Design review of a minibinder against a Thorarchaeota Roadblock/LAMTOR2 protein

A glutamate stands out at this site, carrying its negative charge among the leucines and isoleucines at the start of a helix. It belongs to the target, a Roadblock/LAMTOR2 domain-containing protein from a Thorarchaeota archaeon. An 86-residue minibinder lays two helices across that helix and the neighbouring strands and loops. Every structure and binding outcome here is computed, and nothing has been measured.

Target sequence: MSTVIGDEWKSLFENNPGFQAFAVCKDGVIIWQTTNWDLVNEAKELAQAPDAAAQSVQVNKVKYSRVASSQESYIGTSGGDEGHFLMTLVQGKTWLMALVAPESLPELAIIDLSRSAIRLIDKV

Starting binder sequence: QEEEEEGEDDEERRKRKKAFLRRLKMILEAFMRLQKRFHGRFEQIEEEDGEDSEELKEELREEFEDSLERIREYLEELIEDYERRQ

Predicted structure:
């Protein structure tokens, strides 16, 4: 499980170096995260954000305002230099969560993250 | 008993189709936002009409084409995954 997720993170980063952090949240619990952020205390609230169409989310004390959301995705952007927070659904209640550099295109990054979500179906 | 199992298989098939269509819709919406972003950048370069305007427009076109190729690759992967699970 963790090897599969770690391999996917490497692939995602190699394909789009604008990704800065990555996590997998299953049923409101972080089952994998990169070492440069810690979502354990925020996971349950973040997992509800797409369905709630949350106007904003707070991730490690940074506020990201909603740009777009759906039942299977969330895009938030910070007003500062912190960039973008992305979520996309793998299946059921399993979410990928990521941070992307401010200079990156969130519209393309959500597609890259969604490719990772497809590759992880039935593997996490 | 077996009819209930077929009904559950149909339910699972229907759920996979709905998920597939939702992902296609997400891709379309992302593409439309991306297209608007590139169009806006292109117009800004034309309005400024600087000495490097042609170079900047060429770089922008290449970036957009690369983005389209990544979207195409995702669509192919999504379709292949859907067909495999049928």

The binder's first helix runs from the target's Glu72 toward Leu105 and that glutamate, Glu107. Its second helix follows the target from Leu108 to Asp122. Each trial makes one mutation in the incumbent, the best design so far, and is judged against it.

Trial 1 is A30M, and my guess from the predictions is that it strengthens binding. Ala30, on the binder's first helix, meets only the target's Ile111. Methionine keeps that contact and extends to Ile75, Glu107 and Ile110, so its long, flexible side chain probably fills space between the target's strand and helix. Elsewhere, binder Met26 settles against target Ile111 and binder Arg33 hydrogen-bonds to the backbone of target Val67, while binder Glu77 stops resting against target Arg119. A30M is carried forward.

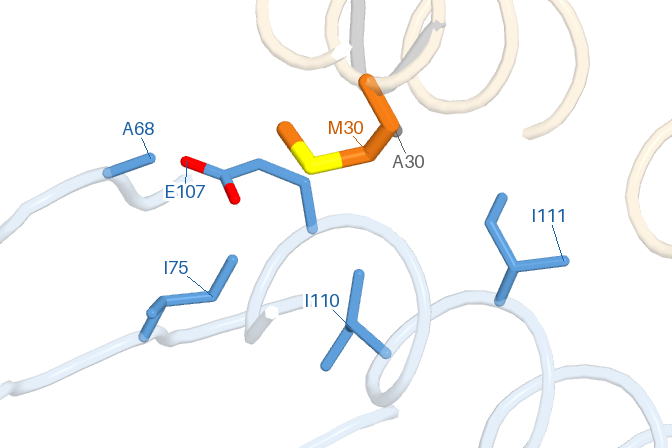
A30M is shown with the old side chain in gray, the new one in orange, and target residues including Ile75, Glu107, Ile110 and Ile111 in blue. Only one of the repeated predictions is pictured each time, with dashes for its possible hydrogen bonds; only those that persist from model to model count as bonds in the text.

In trial 2, engagement of the target by the R37D variant is predicted to wane. Arg37 of the binder's first helix lies against target Leu105 and forms a salt bridge with Glu107. Aspartate loses the bridge and only grazes Leu105, which binder Phe38 also leaves. A likely cause of the decline is the negative charge now placed near the target's glutamate. The incumbent stands.

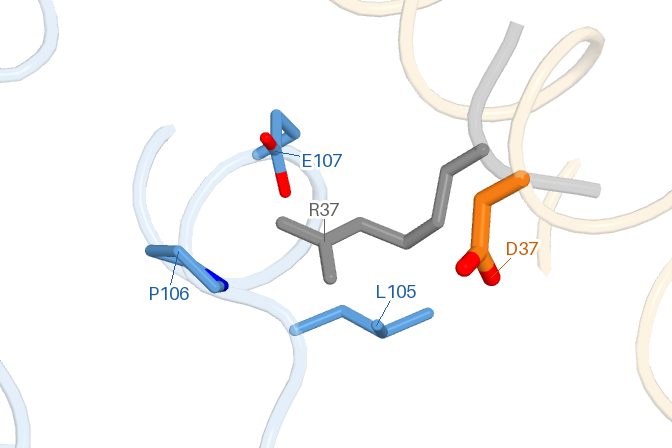
R37D is shown with target Leu105, Pro106 and Glu107.

In trial 3, M26F is predicted to strengthen binding. Met26, a turn from Met30 on the binder's first helix, touches target Ile111. Phenylalanine instead lies against Ala68, Ser69 and Ser73 on the target's strands and Ile110 on its helix. Those small strand residues plausibly leave room for a broad, rigid ring. Binder Arg22 and Arg23 also gain contact with target Gln71 and Glu72, respectively. In exchange, the binder gives up Arg23's hydrogen bond to the target's Val90 backbone, Met30's contact with target Ile111 and Glu77's salt bridge to target Arg119. M26F joins A30M in the incumbent.

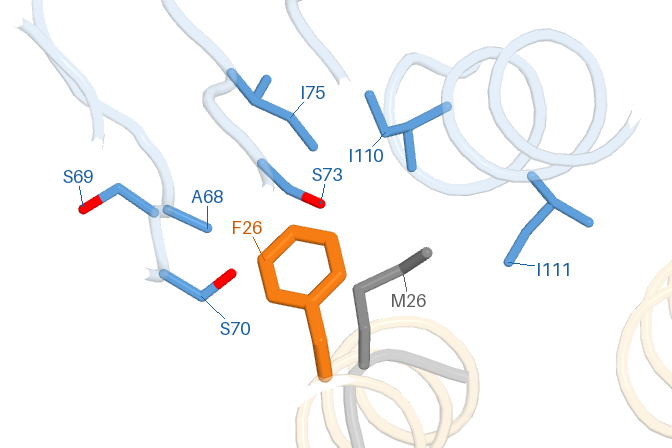
M26F is shown among target residues including Ala68, Ser69, Ser73, Ile110 and Ile111.

Trial 4 examines F26L. Modelled binding is greatly diminished by it. Where the binder's ring sits snugly against the strands, leucine only brushes target Ser73, Ile110 and Ser114. The binder recovers the links from Arg23 to target Val90 and from Met30 to target Ile111, and its Arg70 finds the backbone of target Asn15, but these do not compensate. Hydrophobicity alone seems insufficient here, with the branched side chain a poor fit for the space. Phe26 stays.

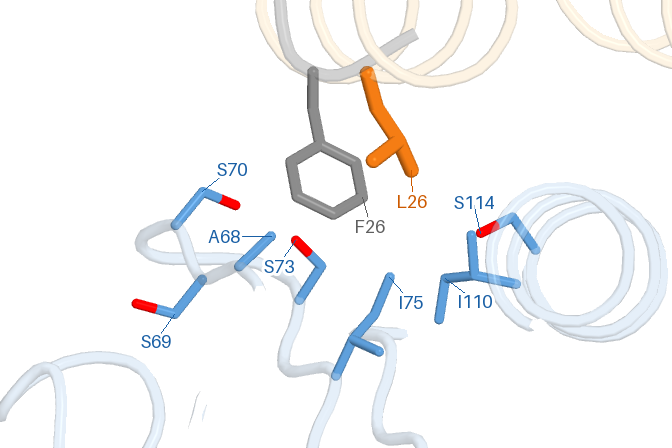
F26L is shown with target residues including Ala68, Ser69, Ser73, Ile110 and Ser114.

Trial 5 is R85Q, which I expect from the modelling to leave binding about unchanged. Arg85, at the end of the binder's second helix, forms a salt bridge with target Asp122, whereas glutamine makes no lasting contact. A charge pair at the rim may be worth little because water competes for both partners. The mutation is not kept.

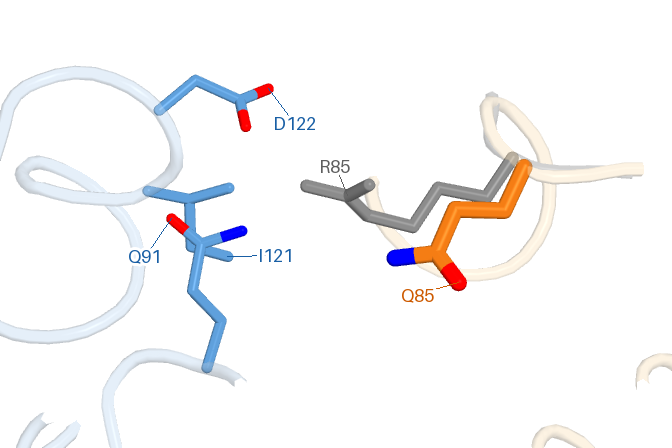
R85Q is shown with target Gln91, Ile121 and Asp122.

In trial 6, predicted engagement by the Q35I variant persists essentially unchanged. Neither glutamine nor isoleucine at this position on the binder's first helix holds a contact with the target, so the added hydrophobic surface apparently has nothing to meet. The incumbent keeps Gln35.

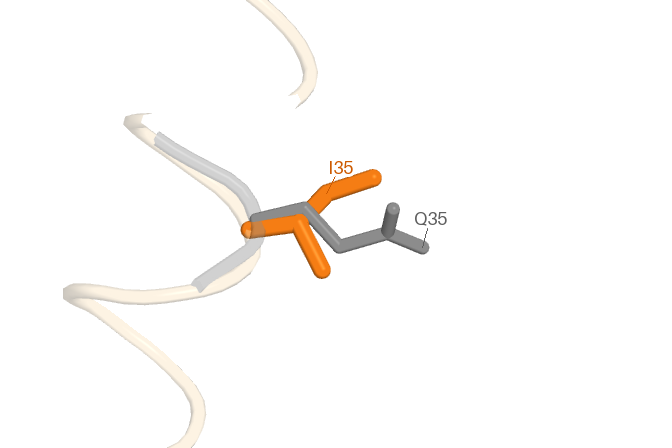
Q35I is shown with no target residue close enough to be drawn.

In trial 7, R37A is predicted to leave binding much as it is. Alanine removes the binder's salt bridge to target Glu107 and retains only a faint touch on Leu105. Since the bridge can go at little cost, the setback with aspartate is better explained by the arrival of an acid than by the loss of arginine. The incumbent is unchanged.

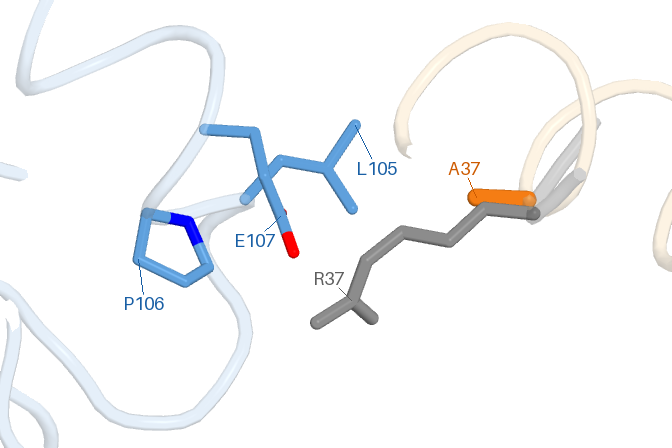
R37A is shown beside target Leu105, Pro106 and Glu107.

Trial 8 examines F26N. Computed binding is diminished by it. The binder's asparagine hydrogen-bonds to target Ser70 but gives up the ring's contacts with Ala68, Ser69, Ser73 and Ile110. Binder Arg22 also lets go of target Gln71, although the contacts lost in trial 3 return. A polar bond seems a poor trade for the ring's buried surface. The contacts do not clearly explain why leucine fares worse still. Phe26 is retained.

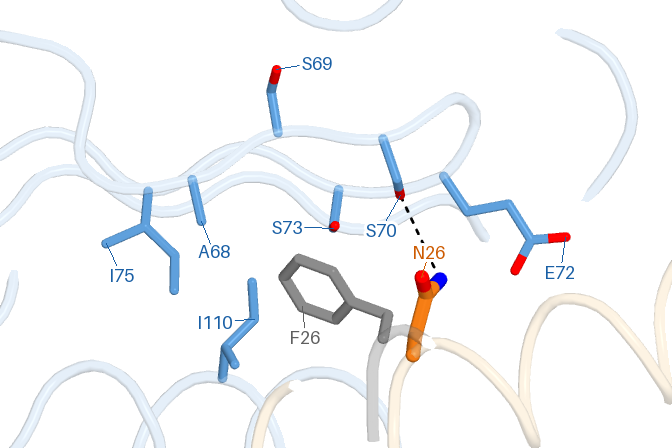
F26N is shown with target residues including Ala68, Ser69, Ser70, Ser73 and Ile110.

Trial 9 is R37K, and my reading of the prediction is that binding stays about level. The binder's lysine preserves both the salt bridge and the close contact with target Glu107, while losing Leu105. Arginine, lysine and alanine thus behave alike, which suggests that this position tolerates changes in size better than a negative charge. Arg37 stays.

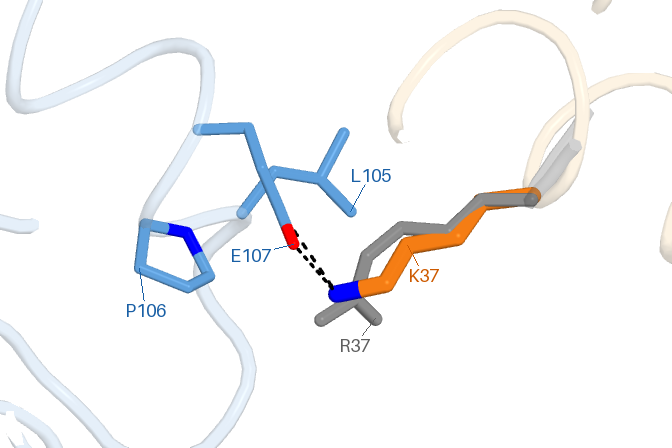
R37K is shown near target Leu105, Pro106 and Glu107.

In trial 10, engagement by the D81A variant is expected to hold steady. Asp81, on the binder's second helix, only skims target Ile121, and alanine is similarly marginal against Ile118. Binder Arg23 gains a hydrogen bond to target Thr88 without evident benefit. Position 81 looks peripheral, and the mutation is set aside.

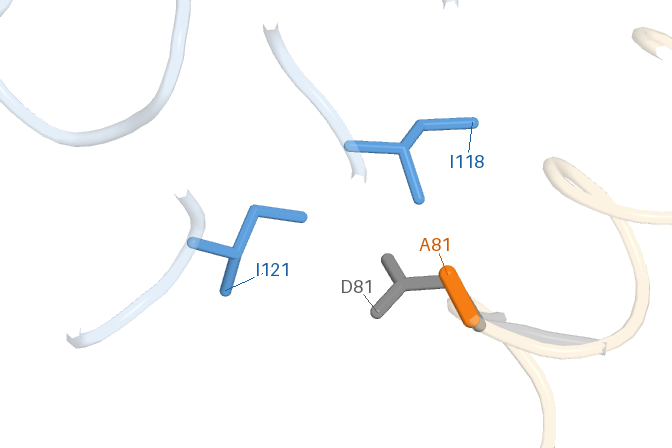
D81A is shown with target Ile118 and Ile121.

In trial 11, R70K is predicted to make little difference to binding. Arg70 of the binder's second helix rests on target Leu108 and pairs with Asp112. Lysine does both and also lies against Asp112 itself. Each offers a hydrocarbon stem with a positive tip, which probably explains their equivalence. The incumbent keeps arginine.

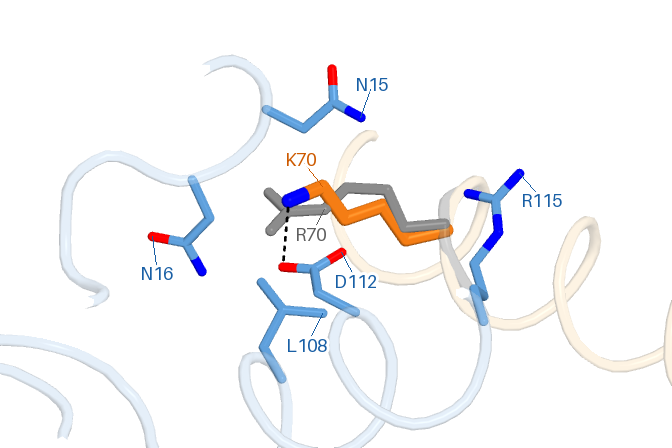
R70K is shown with target Asn15, Asn16, Leu108, Asp112 and Arg115.

Trial 12 examines R85F. Modelled binding is essentially unaffected by it. The binder again loses its salt bridge to target Asp122, and the phenylalanine ring finds no stable seat. Together with R85Q, this suggests that the end of the second helix contributes little. The mutation is not adopted.

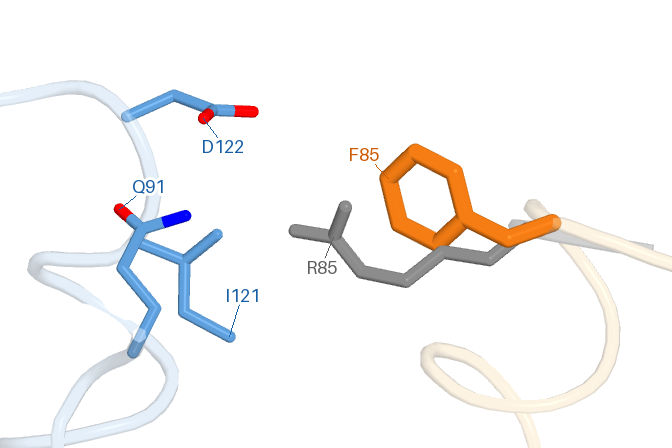
R85F is shown near target Gln91, Ile121 and Asp122.

Trial 13 is R22L, and my guess from the computed result is that it weakens binding. Arg22, on the binder's first helix, lies along a target loop, hydrogen-bonding to Gln71 and forming a salt bridge with Glu72. Leucine can make neither bond and scarcely reaches Gln71. Binder Arg23 takes up a bridge to Glu72 but loses its hydrogen bond to the backbone of target Leu89, and binder Phe26 loses target Ala68. This polar loop appears to suit a long, positive partner. Arg22 remains.

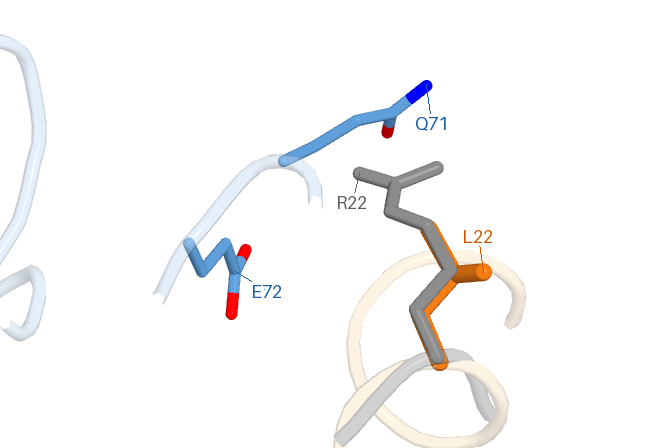
R22L is shown with target Gln71 and Glu72.

In trial 14, modelled engagement by the S67Q variant persists at about the same level. Serine and glutamine at this position on the binder's second helix both contact target Leu108, so the extra length finds no new partner. Binder Phe26 gains target Ile75 while binder Phe38 loses target Leu105, shifts that may be minor or may cancel. The incumbent stands.

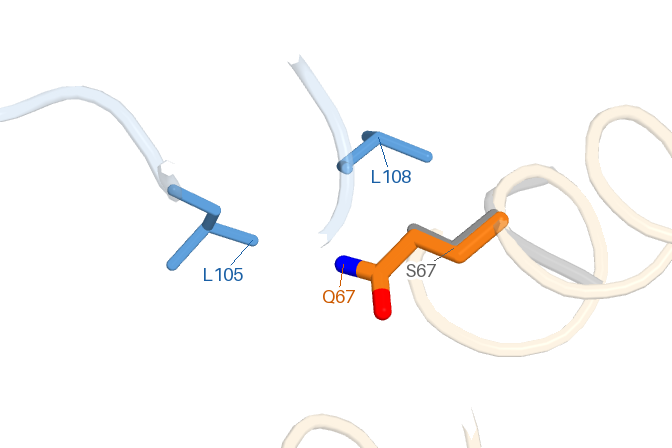
S67Q is shown with target Leu105 and Leu108.

In trial 15, L78I is predicted to weaken binding. Leu78 of the binder's second helix sits against target Ile118, which isoleucine hardly reaches. Isoleucine branches closer to the backbone and is somewhat less favorable in helices, either of which could loosen the fit. Binder Arg23 also loses its contact with target Glu72 and its bond to the Leu89 backbone, so the cost may not be wholly local. Leu78 is retained.

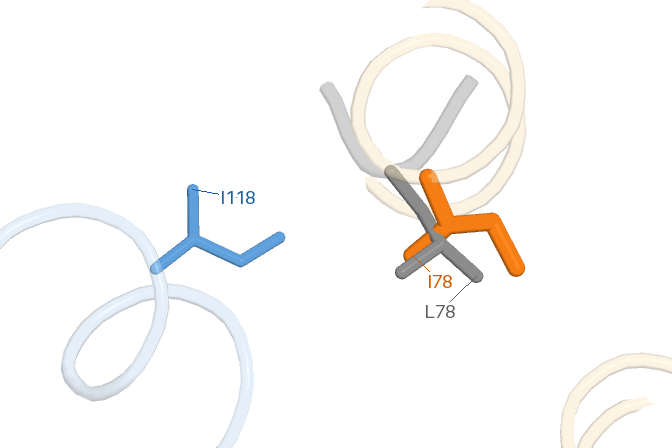
L78I is shown with target Ile118.

Trial 16 examines E77V. Predicted binding is largely unaffected by it. The binder's second helix trades a salt bridge to target Arg115 for a valine contact with Ile118. Binder Ile27 and Asp81 gain contact with target Ile111 and Ile118, respectively, while binder Phe26 loses target Ala68 and binder Leu78 loses Ile118. Valine may make up for Leu78 by covering the same target residue. The mutation is not carried forward.

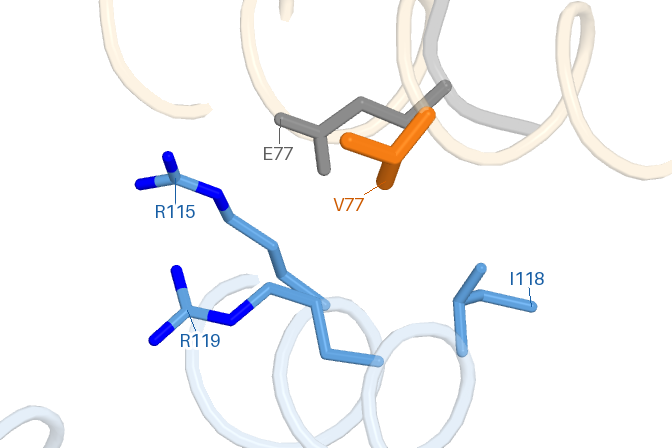
E77V is shown with target Arg115, Ile118 and Arg119.

Trial 17 is E73Y, and my expectation from the model is that binding stays about the same. Glu73, on the binder's second helix, lies against target Arg115 and pairs with its charge. Tyrosine keeps the contact without the salt bridge. Aromatic rings can sit well against arginine, and binder Glu77 still supplies a countercharge, which may explain the tolerance. Glu73 stays.

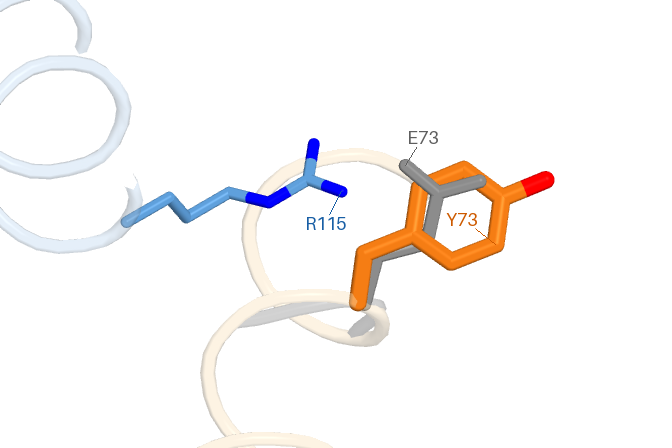
E73Y is shown with target Arg115.

In trial 18, computed engagement by the E63L variant remains about where it is. Glu63 of the binder's second helix only grazes target Leu105, and leucine holds no contact at all. Binder Arg37 also slips off Leu105 without apparent cost. The position seems too marginal for a hydrophobic side chain to help, and the incumbent stands.

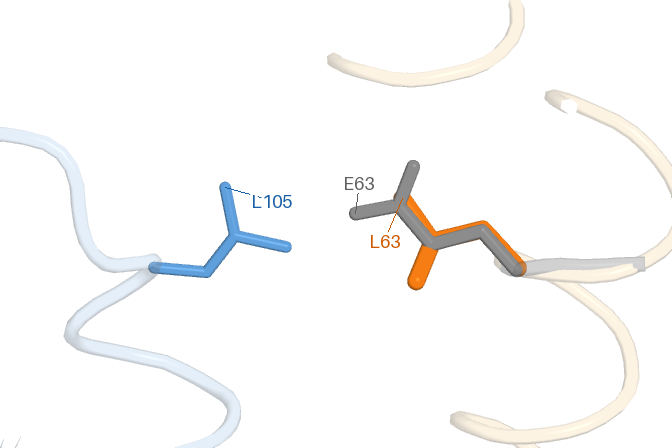
E63L is shown with target Leu105.

In trial 19, R41K is predicted to leave binding roughly unchanged. Arginine and lysine at this position on the binder's first helix each make only glancing contact with target Leu105. With the charge preserved and so little contact at stake, there is probably little to alter. The mutation is not kept.

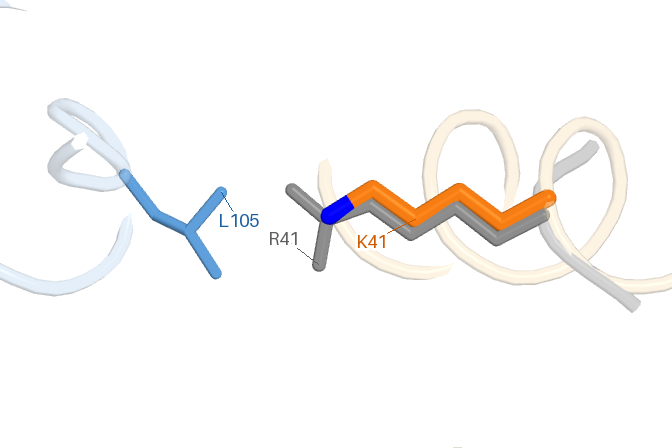
R41K is shown with target Leu105.

The best design overall is M26F+A30M. It is predicted to bind far better than the starting design, and its interface is modelled with confidence.

Final binder sequence: QEEEEEGEDDEERRKRKKAFLRRLKFILEMFMRLQKRFHGRFEQIEEEDGEDSEELKEELREEFEDSLERIREYLEELIEDYERRQ

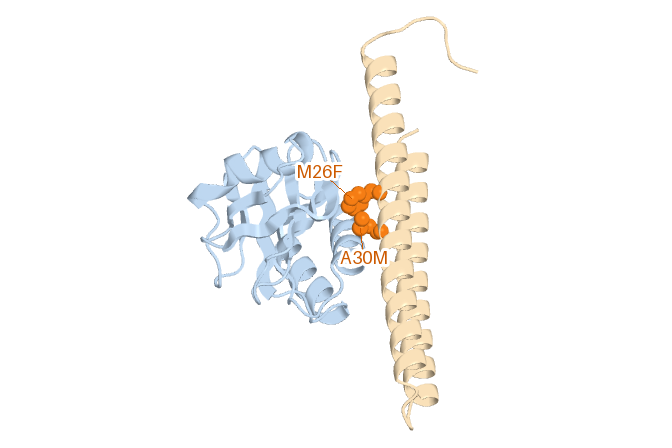
The whole final complex is shown with the target in pale blue, the binder in pale orange and the M26F+A30M side chains as orange spheres.

The predictions favor a binder that fills the space between the target's strands and helix. That means an aromatic ring at binder position 26, against target Ala68, Ser69, Ser73 and Ile110, and a long hydrophobic side chain at position 30, reaching target Ile75, Glu107 and Ile110. They also favor arginine at binder position 22, facing the target's Gln71 and Glu72, and leucine at position 78, against target Ile118. Binder Leu34 and Tyr74 lie broadly against the target and binder Arg23 bonds to its backbone, but no trial tests these directly.

The predictions disfavor leucine or asparagine in place of binder Phe26, leucine at position 22, isoleucine at 78 and an acid at 37, near target Glu107. The salt bridges from binder positions 37, 73, 77 and 85 each appear dispensable when removed singly, and the mutations tried at 35, 41, 63, 67, 70 and 81 change little. The predicted gains come from well-shaped nonpolar side chains on the first helix, where the target's strands meet its helix.